Biochemist: How does a small protein grip a surface where exposed methionines and aromatic rings lie beside lysines, arginines and aspartates? Our target is a virulence factor domain-containing protein from Pseudomonadota.

Its sequence is: MGKLIKVFWRDIPSHIIFKTKSGRFKKQMSPRFAEAIDRAAMRAGKGSSDAYMADWRRDIKNIKVDDPESIVDREIEILETLFSDDILEKTVKAKGLKDK

The starting minibinder is: SAEVFRGFRSLGAREFAELVERIRGVLERYGDSDDDEAVVERIAAVVREFYAEQGLPPPADATIRAFAELLRDFSPDELLRLAIHVRRLGRPN

Predicted complex (target, then binder):
Amino acid sequence: MGKLIKVFWRDIPSHIIFKTKSGRFKKQMSPRFAEAIDRAAMRAGKGSSDAYMADWRRDIKNIKVDDPESIVDREIEILETLFSDDILEKTVKAKGLKDK
Amino acid sequence: SAEVFRGFRSLGAREFAELVERIRGVLERYGDSDDDEAVVERIAAVVREFYAEQGLPPPADATIRAFAELLRDFSPDELLRLAIHVRRLGRPN
């Protein structure tokens, strides 16, 4: 049993962590995601730094997996595929919010 | 939660970025630890110490805890980017 943690700024993923009693595994999304977050936050504009920080969030699920190292890689790949360059660009232009 | 950062409103952008940079130091030393509770507690202590240095009443304990849990999951490099971005955005007039 472990905790799968996905860290987002608004709807843009940043990194994934899997925590178990035996270890902690973390992987960042590819660099285009950090760049997208920077760009989306700049487009969200002249809000205070507290507004920017308030939009960081964690999505946490308790799951059981046989291979803790591979779950992080698989979840990264799922999100990399969901966020094509076009979708990520649209998300940036929408200030970090995914289209409905 | 979205309320976490609102509890830090008494800090300006420079002070808040400075706090984040101190927390980066904690993660540089202790970020690879498996003892998440100890790391979260160290971050919370830094927040309380920083507010005491500023002469300001600290955020509520639950707010400090939620903030520490969030930042615990960042790397030192991610916190550096965060601090830079906070300084760039500034505070609204």
């Amino acid at each position: 049993m472990g905790k799968l943690i996905k860290v987002f700024w608004r709807d843009i993923p940043s990194h994934i962590i899997f925590k178990t009693k035996s270890g902690r595994f973390k992987k960042q999304m590819s660099p285009r995601f950090a760049e997208a977050i920077d760009r989306a936050a700049m487009r969200a504009g002249k809000g205070s730094s507290d507004a920017y920080m308030a939009d960081w969030r964690r999505d946490i699920k308790n799951i059981k997996v046989d291979d803790p190292e591979s779950i992080v890689d698989r979840e990264i790949e799922i999100l990399e595929t969901l966020f094509s360059d076009d979708i990520l660009e649209k998300t940036v232009k929408a200030k970090g919010l995914k289209d409905k | 939660s979205a309320e976490v950062f609102r509890g830090f409103r008494s800090l300006g952008a420079r002070e808040f970025a400075e706090l984040v940079e101190r927390i980066r130091g904690v993660l540089e030393r202790y970020g690879d630890s498996d003892d998440d509770e100890a790391v979260v507690e160290r971050i919370a202590a830094v927040v309380r110490e920083f507010y005491a240095e500023q002469g300001l009443p600290p955020p509520a304990d639950a707010t400090i805890r939620a903030f520490a849990e969030l930042l615990r999951d960042f790397s030192p490099d991610e916190l550096l980017r965060l601090a830079i971005h906070v300084r760039r955005l500034g505070r609204p007039n």

Structural biologist: It has to cover greasy groups while leaving charges a partner or access to water. Every structure and binding effect here is computed rather than measured.

Biochemist: Could tryptophan in place of the binder's Phe5 weaken the interaction?

Structural biologist: Unlikely; it is predicted to strengthen it. The larger ring still rests on target Met53 and Ala54, and adds a hydrogen bond to the Met53 backbone, which phenylalanine's ring cannot donate. This becomes the incumbent, the best design so far, on which the next trial builds.

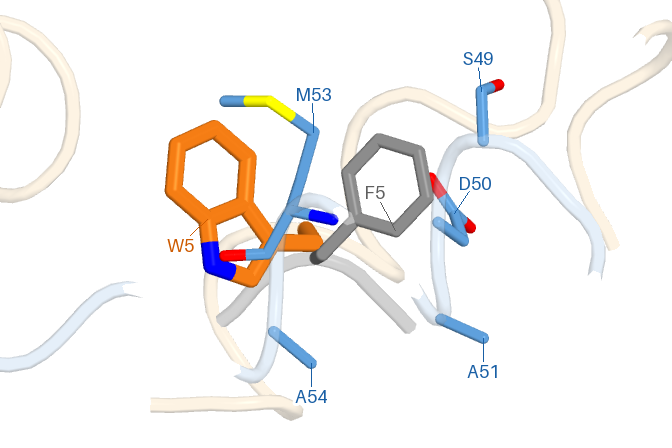
Tryptophan (orange) in place of Phe5 (gray), with target Met53 and Ala54 (blue). Here and below, any dashes link polar atoms that lie close in one sampled model; the text goes by what most predictions agree on, which may be fewer bonds.

Biochemist: Predict how affinity shifts with phenylalanine in place of Trp5 and aspartate in place of Glu78.

Structural biologist: Downward, by prediction. The tryptophan's hydrogen bond goes, and the shorter aspartate loses glutamate's bonds to target Ser14 and His15. This trial doesn't separate their costs.

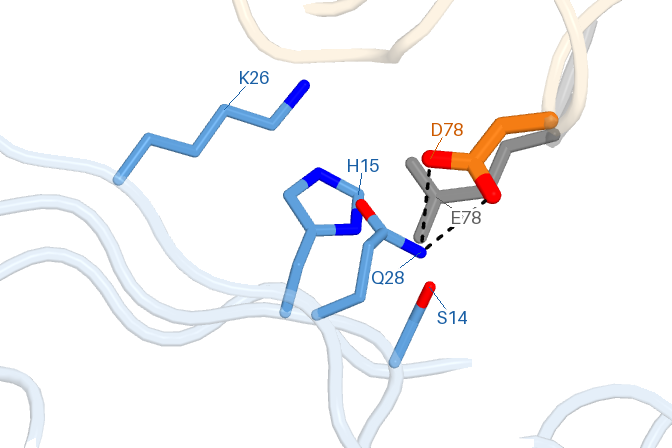
Aspartate in place of Glu78, with target Ser14 and His15.

Biochemist: Which way does binding move with threonine in place of Leu89?

Structural biologist: Downward, as modelled. Leucine lies against target Ser48, Ser49 and Tyr52; threonine, apparently too short, loses the tyrosine and only grazes the neighbouring residues.

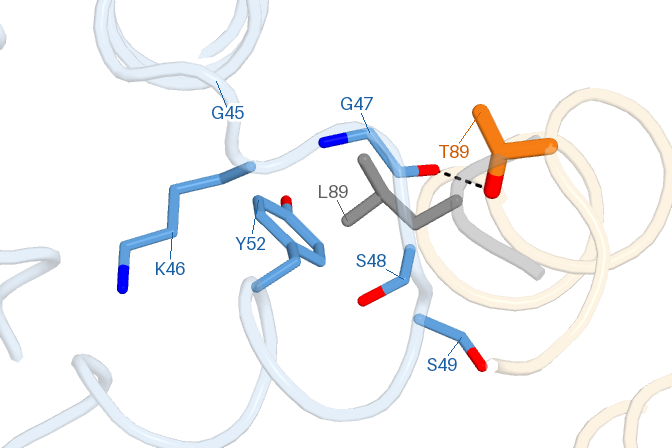
Threonine in place of Leu89, with target Ser48, Ser49 and Tyr52.

Biochemist: Could tyrosine in place of Leu82 weaken the interaction?

Structural biologist: Yes, a large loss is predicted. The side chain leaves target Met53 for Tyr52 and Trp56, and binder Leu89 loses target Ser49. A rigid ring may fit poorly here.

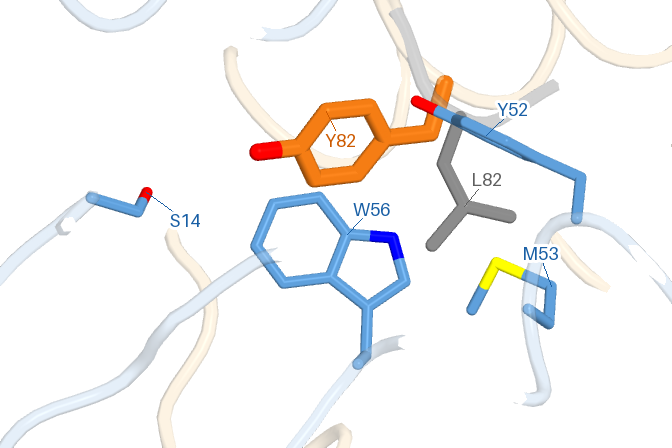
Tyrosine in place of Leu82, with target Tyr52, Met53 and Trp56.

Biochemist: Predict the shift with threonine in place of Ser75.

Structural biologist: Neither direction; computed affinity holds, and the incumbent stays. A hydrogen bond to target Gln28 gives way to packing against it and His15, perhaps an even trade.

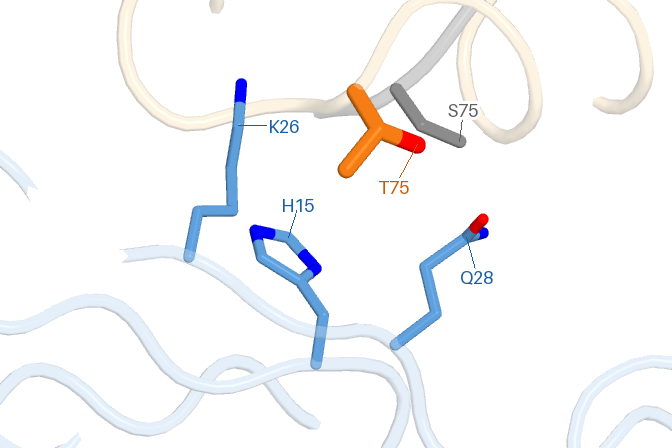
Threonine in place of Ser75, with target His15 and Gln28.

Biochemist: Where does binding go with glutamine in place of Glu78?

Structural biologist: Upward in the prediction, giving a new incumbent. The amide keeps the hydrogen bonds to target Ser14 and His15, adds one to Lys26 and touches Gln28. Being both donor and acceptor may suit this polar patch.

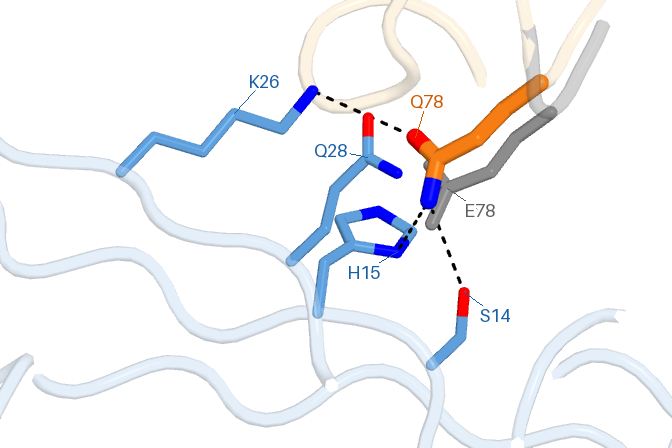
Glutamine in place of Glu78, with target Ser14, His15 and Lys26.

Biochemist: Could glutamate in place of Leu70 weaken the interaction?

Structural biologist: Yes, weakening is expected. Leucine leans on target Arg58, whereas glutamate hardly meets it despite the opposite charge. Binder Glu69 also loses its salt bridge to that arginine. Nonpolar packing seems more useful here.

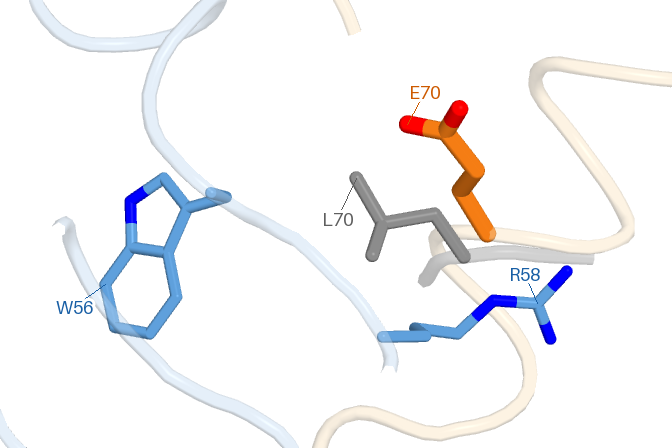
Glutamate in place of Leu70, with target Trp56 and Arg58.

Biochemist: Predict the effect of asparagine in place of Gln78.

Structural biologist: Modelled affinity drops. The shorter amide still bonds to target Ser14 and His15 but loses Lys26 and Gln28, suggesting that reach matters.

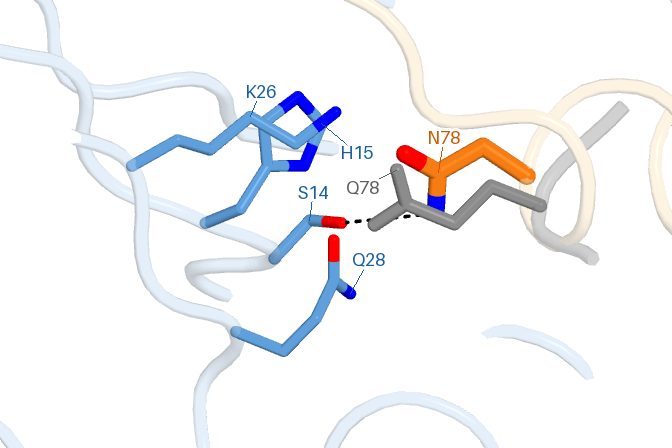
Asparagine in place of Gln78, with target Ser14, His15 and Lys26.

Biochemist: Which way does binding move with serine in place of Asp36?

Structural biologist: Nowhere; the prediction stays flat, and aspartate remains. Serine gives up salt bridges to target Lys19 and Arg24, perhaps cheaply because binder Asp73 also pairs with them.

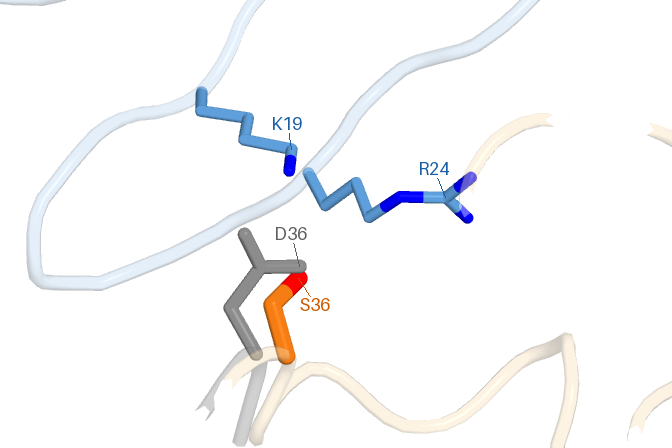
Serine in place of Asp36, with target Lys19 and Arg24.

Biochemist: Could valine in place of Leu89 weaken the interaction?

Structural biologist: Yes, sharply, by prediction. Packing shifts from target Ser49 and Tyr52 to Gly47 and Ser48, and contacts elsewhere with Met53 and Arg58 disappear. Like threonine, valine branches early and seems unable to reach the tyrosine.

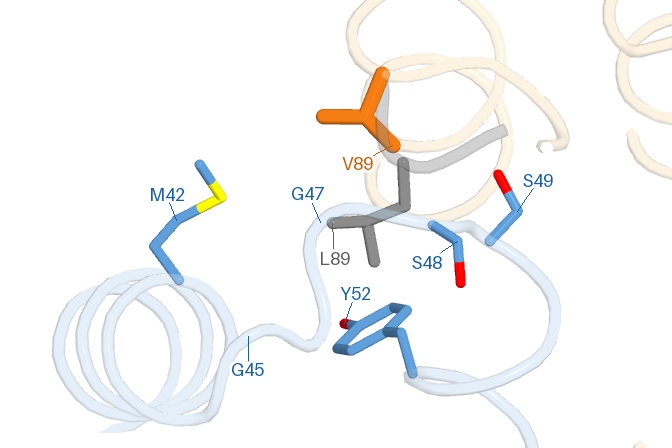
Valine in place of Leu89, with target Gly47, Ser48 and Tyr52.

Biochemist: Predict the direction for glutamate in place of Asp73.

Structural biologist: Upward; computed affinity rises, and this becomes the incumbent. Either acid pairs with target Lys19 and Arg24, touches Ile17 and bonds through its backbone to His15 and Lys26, so local contacts don't explain the gain. Elsewhere, backbone hydrogen bonds form with target Gly47, Ser48 and Ala54, while some other contacts lapse.

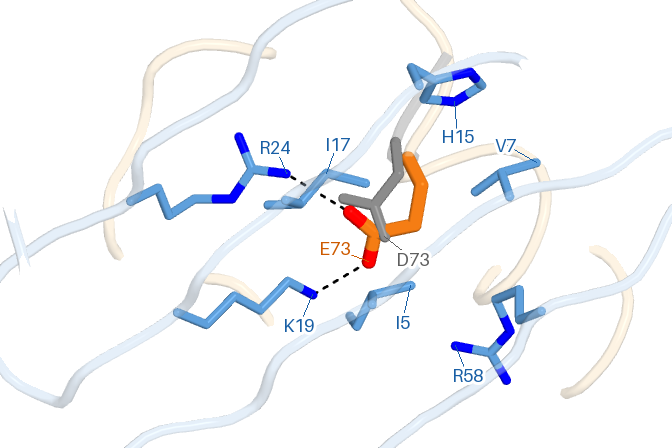
Glutamate in place of Asp73, with target Ile17, Lys19 and Arg24.

Biochemist: Where does binding go with tyrosine in place of Asp34 and glutamate in place of Gln78?

Structural biologist: Steeply downward, as modelled. Aspartate brushed the target around Gly23; tyrosine finds no lasting partner. Glutamate gains a salt bridge to target Lys26, yet it trailed glutamine earlier too. Neither mutation can take sole blame.

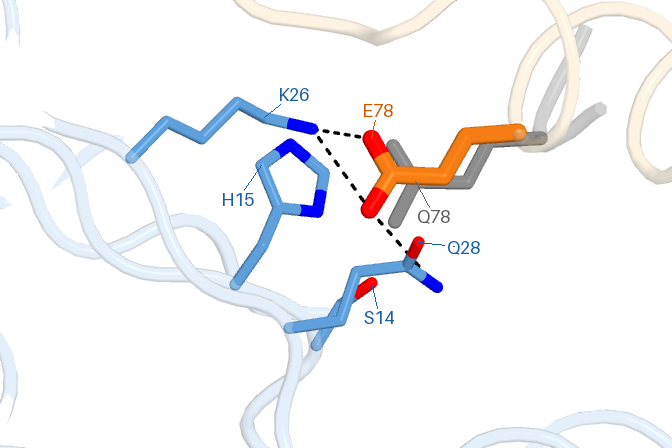
Glutamate in place of Gln78, with target His15, Lys26 and Gln28.

Biochemist: Could tryptophan in place of Glu69, with lysine in place of Ser75, weaken the interaction?

Structural biologist: Yes, predicted binding is much weaker. Tryptophan forfeits the salt bridge to target Arg58. Lysine loses serine's hydrogen bond to target Gln28 and sits against Lys26, where like charges may repel. Either mutation could be responsible.

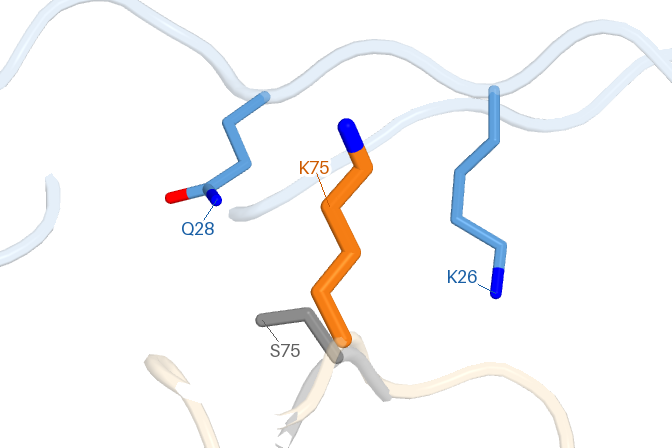
Lysine in place of Ser75, with target Lys26 and Gln28.

Biochemist: Predict the shift with asparagine in place of Ser33 and methionine in place of Leu82.

Structural biologist: Neither direction; expected affinity is similar, so neither is kept. Position 33 only skims target Arg24 either way. Methionine reaches target Trp56 while holding Met53, which tyrosine lost; flexibility may help it fit.

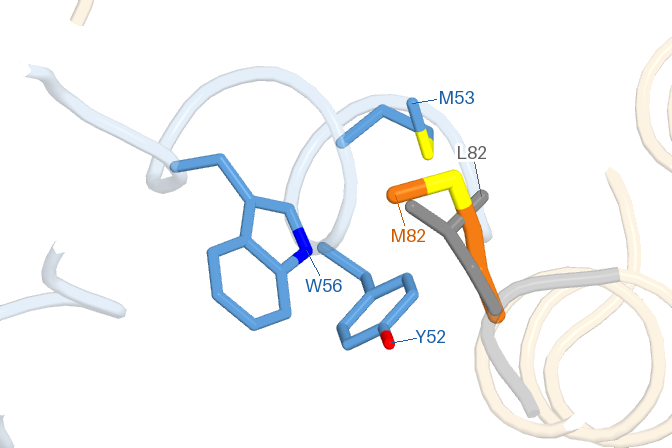
Methionine in place of Leu82, with target Met53 and Trp56.

Biochemist: Which way does binding move with asparagine in place of Asp34 and leucine in place of His85?

Structural biologist: Upward, by prediction, and both join the incumbent. Asparagine turns a glancing contact into a hydrogen bond with the target's Lys21 backbone and packing against Gly23. Leucine drops histidine's hydrogen bond to target Asp38 but still covers it, Met42 and Tyr52, a largely greasy surface. The credit can't be divided.

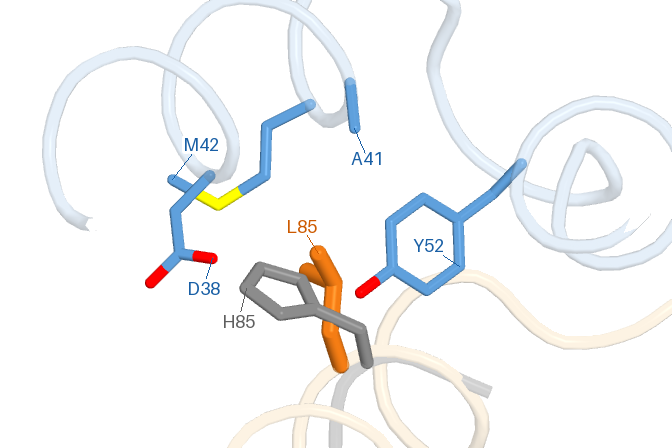
Leucine in place of His85, with target Asp38, Met42 and Tyr52.

Biochemist: Could glutamine in place of Asn93 weaken the interaction?

Structural biologist: Unlikely; it is expected to stay similar. Neither amide at the binder's tail settles on the target, and the incumbent stands.

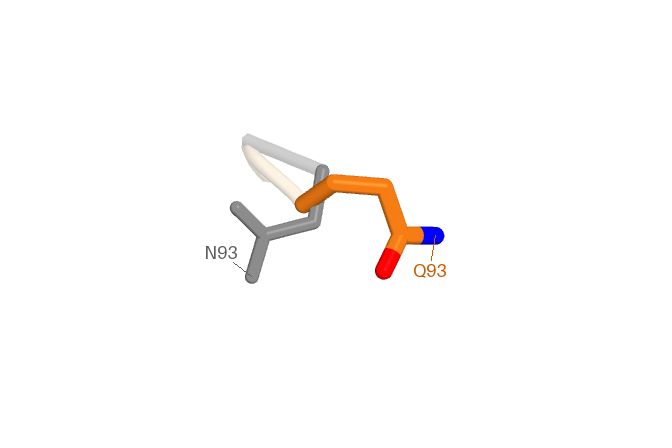
Glutamine in place of the binder's Asn93.

Biochemist: Predict the effect of serine in place of Thr63.

Structural biologist: Computed affinity is essentially unchanged, so threonine stays. This position in the binder's fourth helix makes no persistent target contact with either residue.

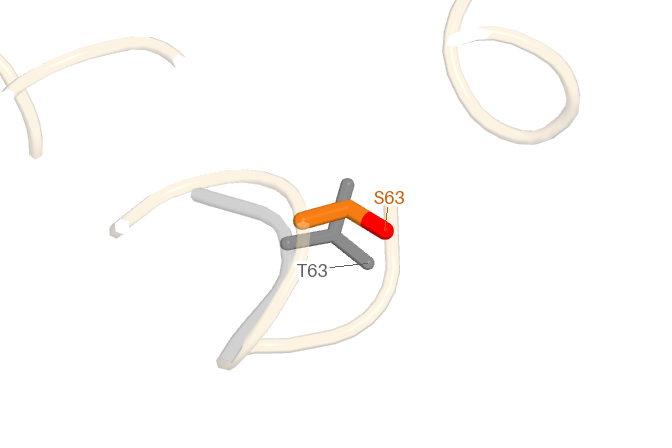
Serine in place of the binder's Thr63.

Biochemist: Which design comes out best overall?

Structural biologist: The one carrying Trp5, Asn34, Glu73, Gln78 and Leu85, predicted to bind far better than the start.

Its sequence is: SAEVWRGFRSLGAREFAELVERIRGVLERYGDSNDDEAVVERIAAVVREFYAEQGLPPPADATIRAFAELLREFSPDQLLRLAILVRRLGRPN

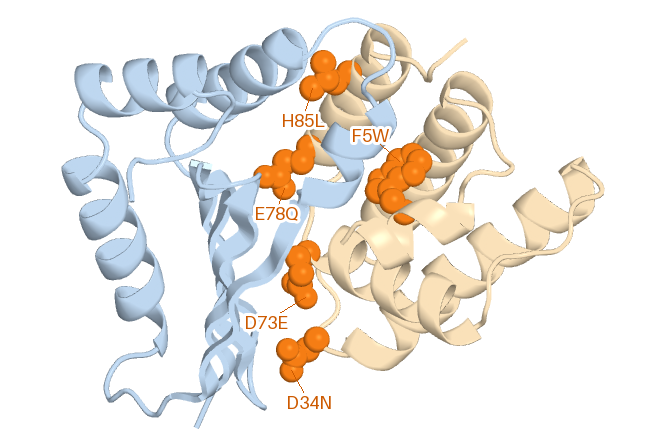
The final complex, with the target pale blue, the binder pale orange and the changed side chains as orange spheres.

Biochemist: So what does this target want from a binder?

Structural biologist: The predictions favor nonpolar cover over target Met42, Tyr52 and Met53: tryptophan at binder position 5, leucine or methionine at 82, and leucine at 89. Leucine at 85 is supported only together with asparagine at 34.

Along the target's strands, they favor glutamate at binder position 73 facing target Lys19 and Arg24, and glutamine's long, neutral amide at 78 facing target His15 and Lys26. Binder Leu70 rests against target Arg58, with binder Glu69 supplying the countercharge.

They argue against short, branched residues at 89, tyrosine at 82, glutamate at 70, and shorter or acidic side chains at 78, as well as tryptophan at 69 combined with lysine at 75. A nearby opposite charge is not enough to justify a mutation; reach and packing appear to matter at least as much.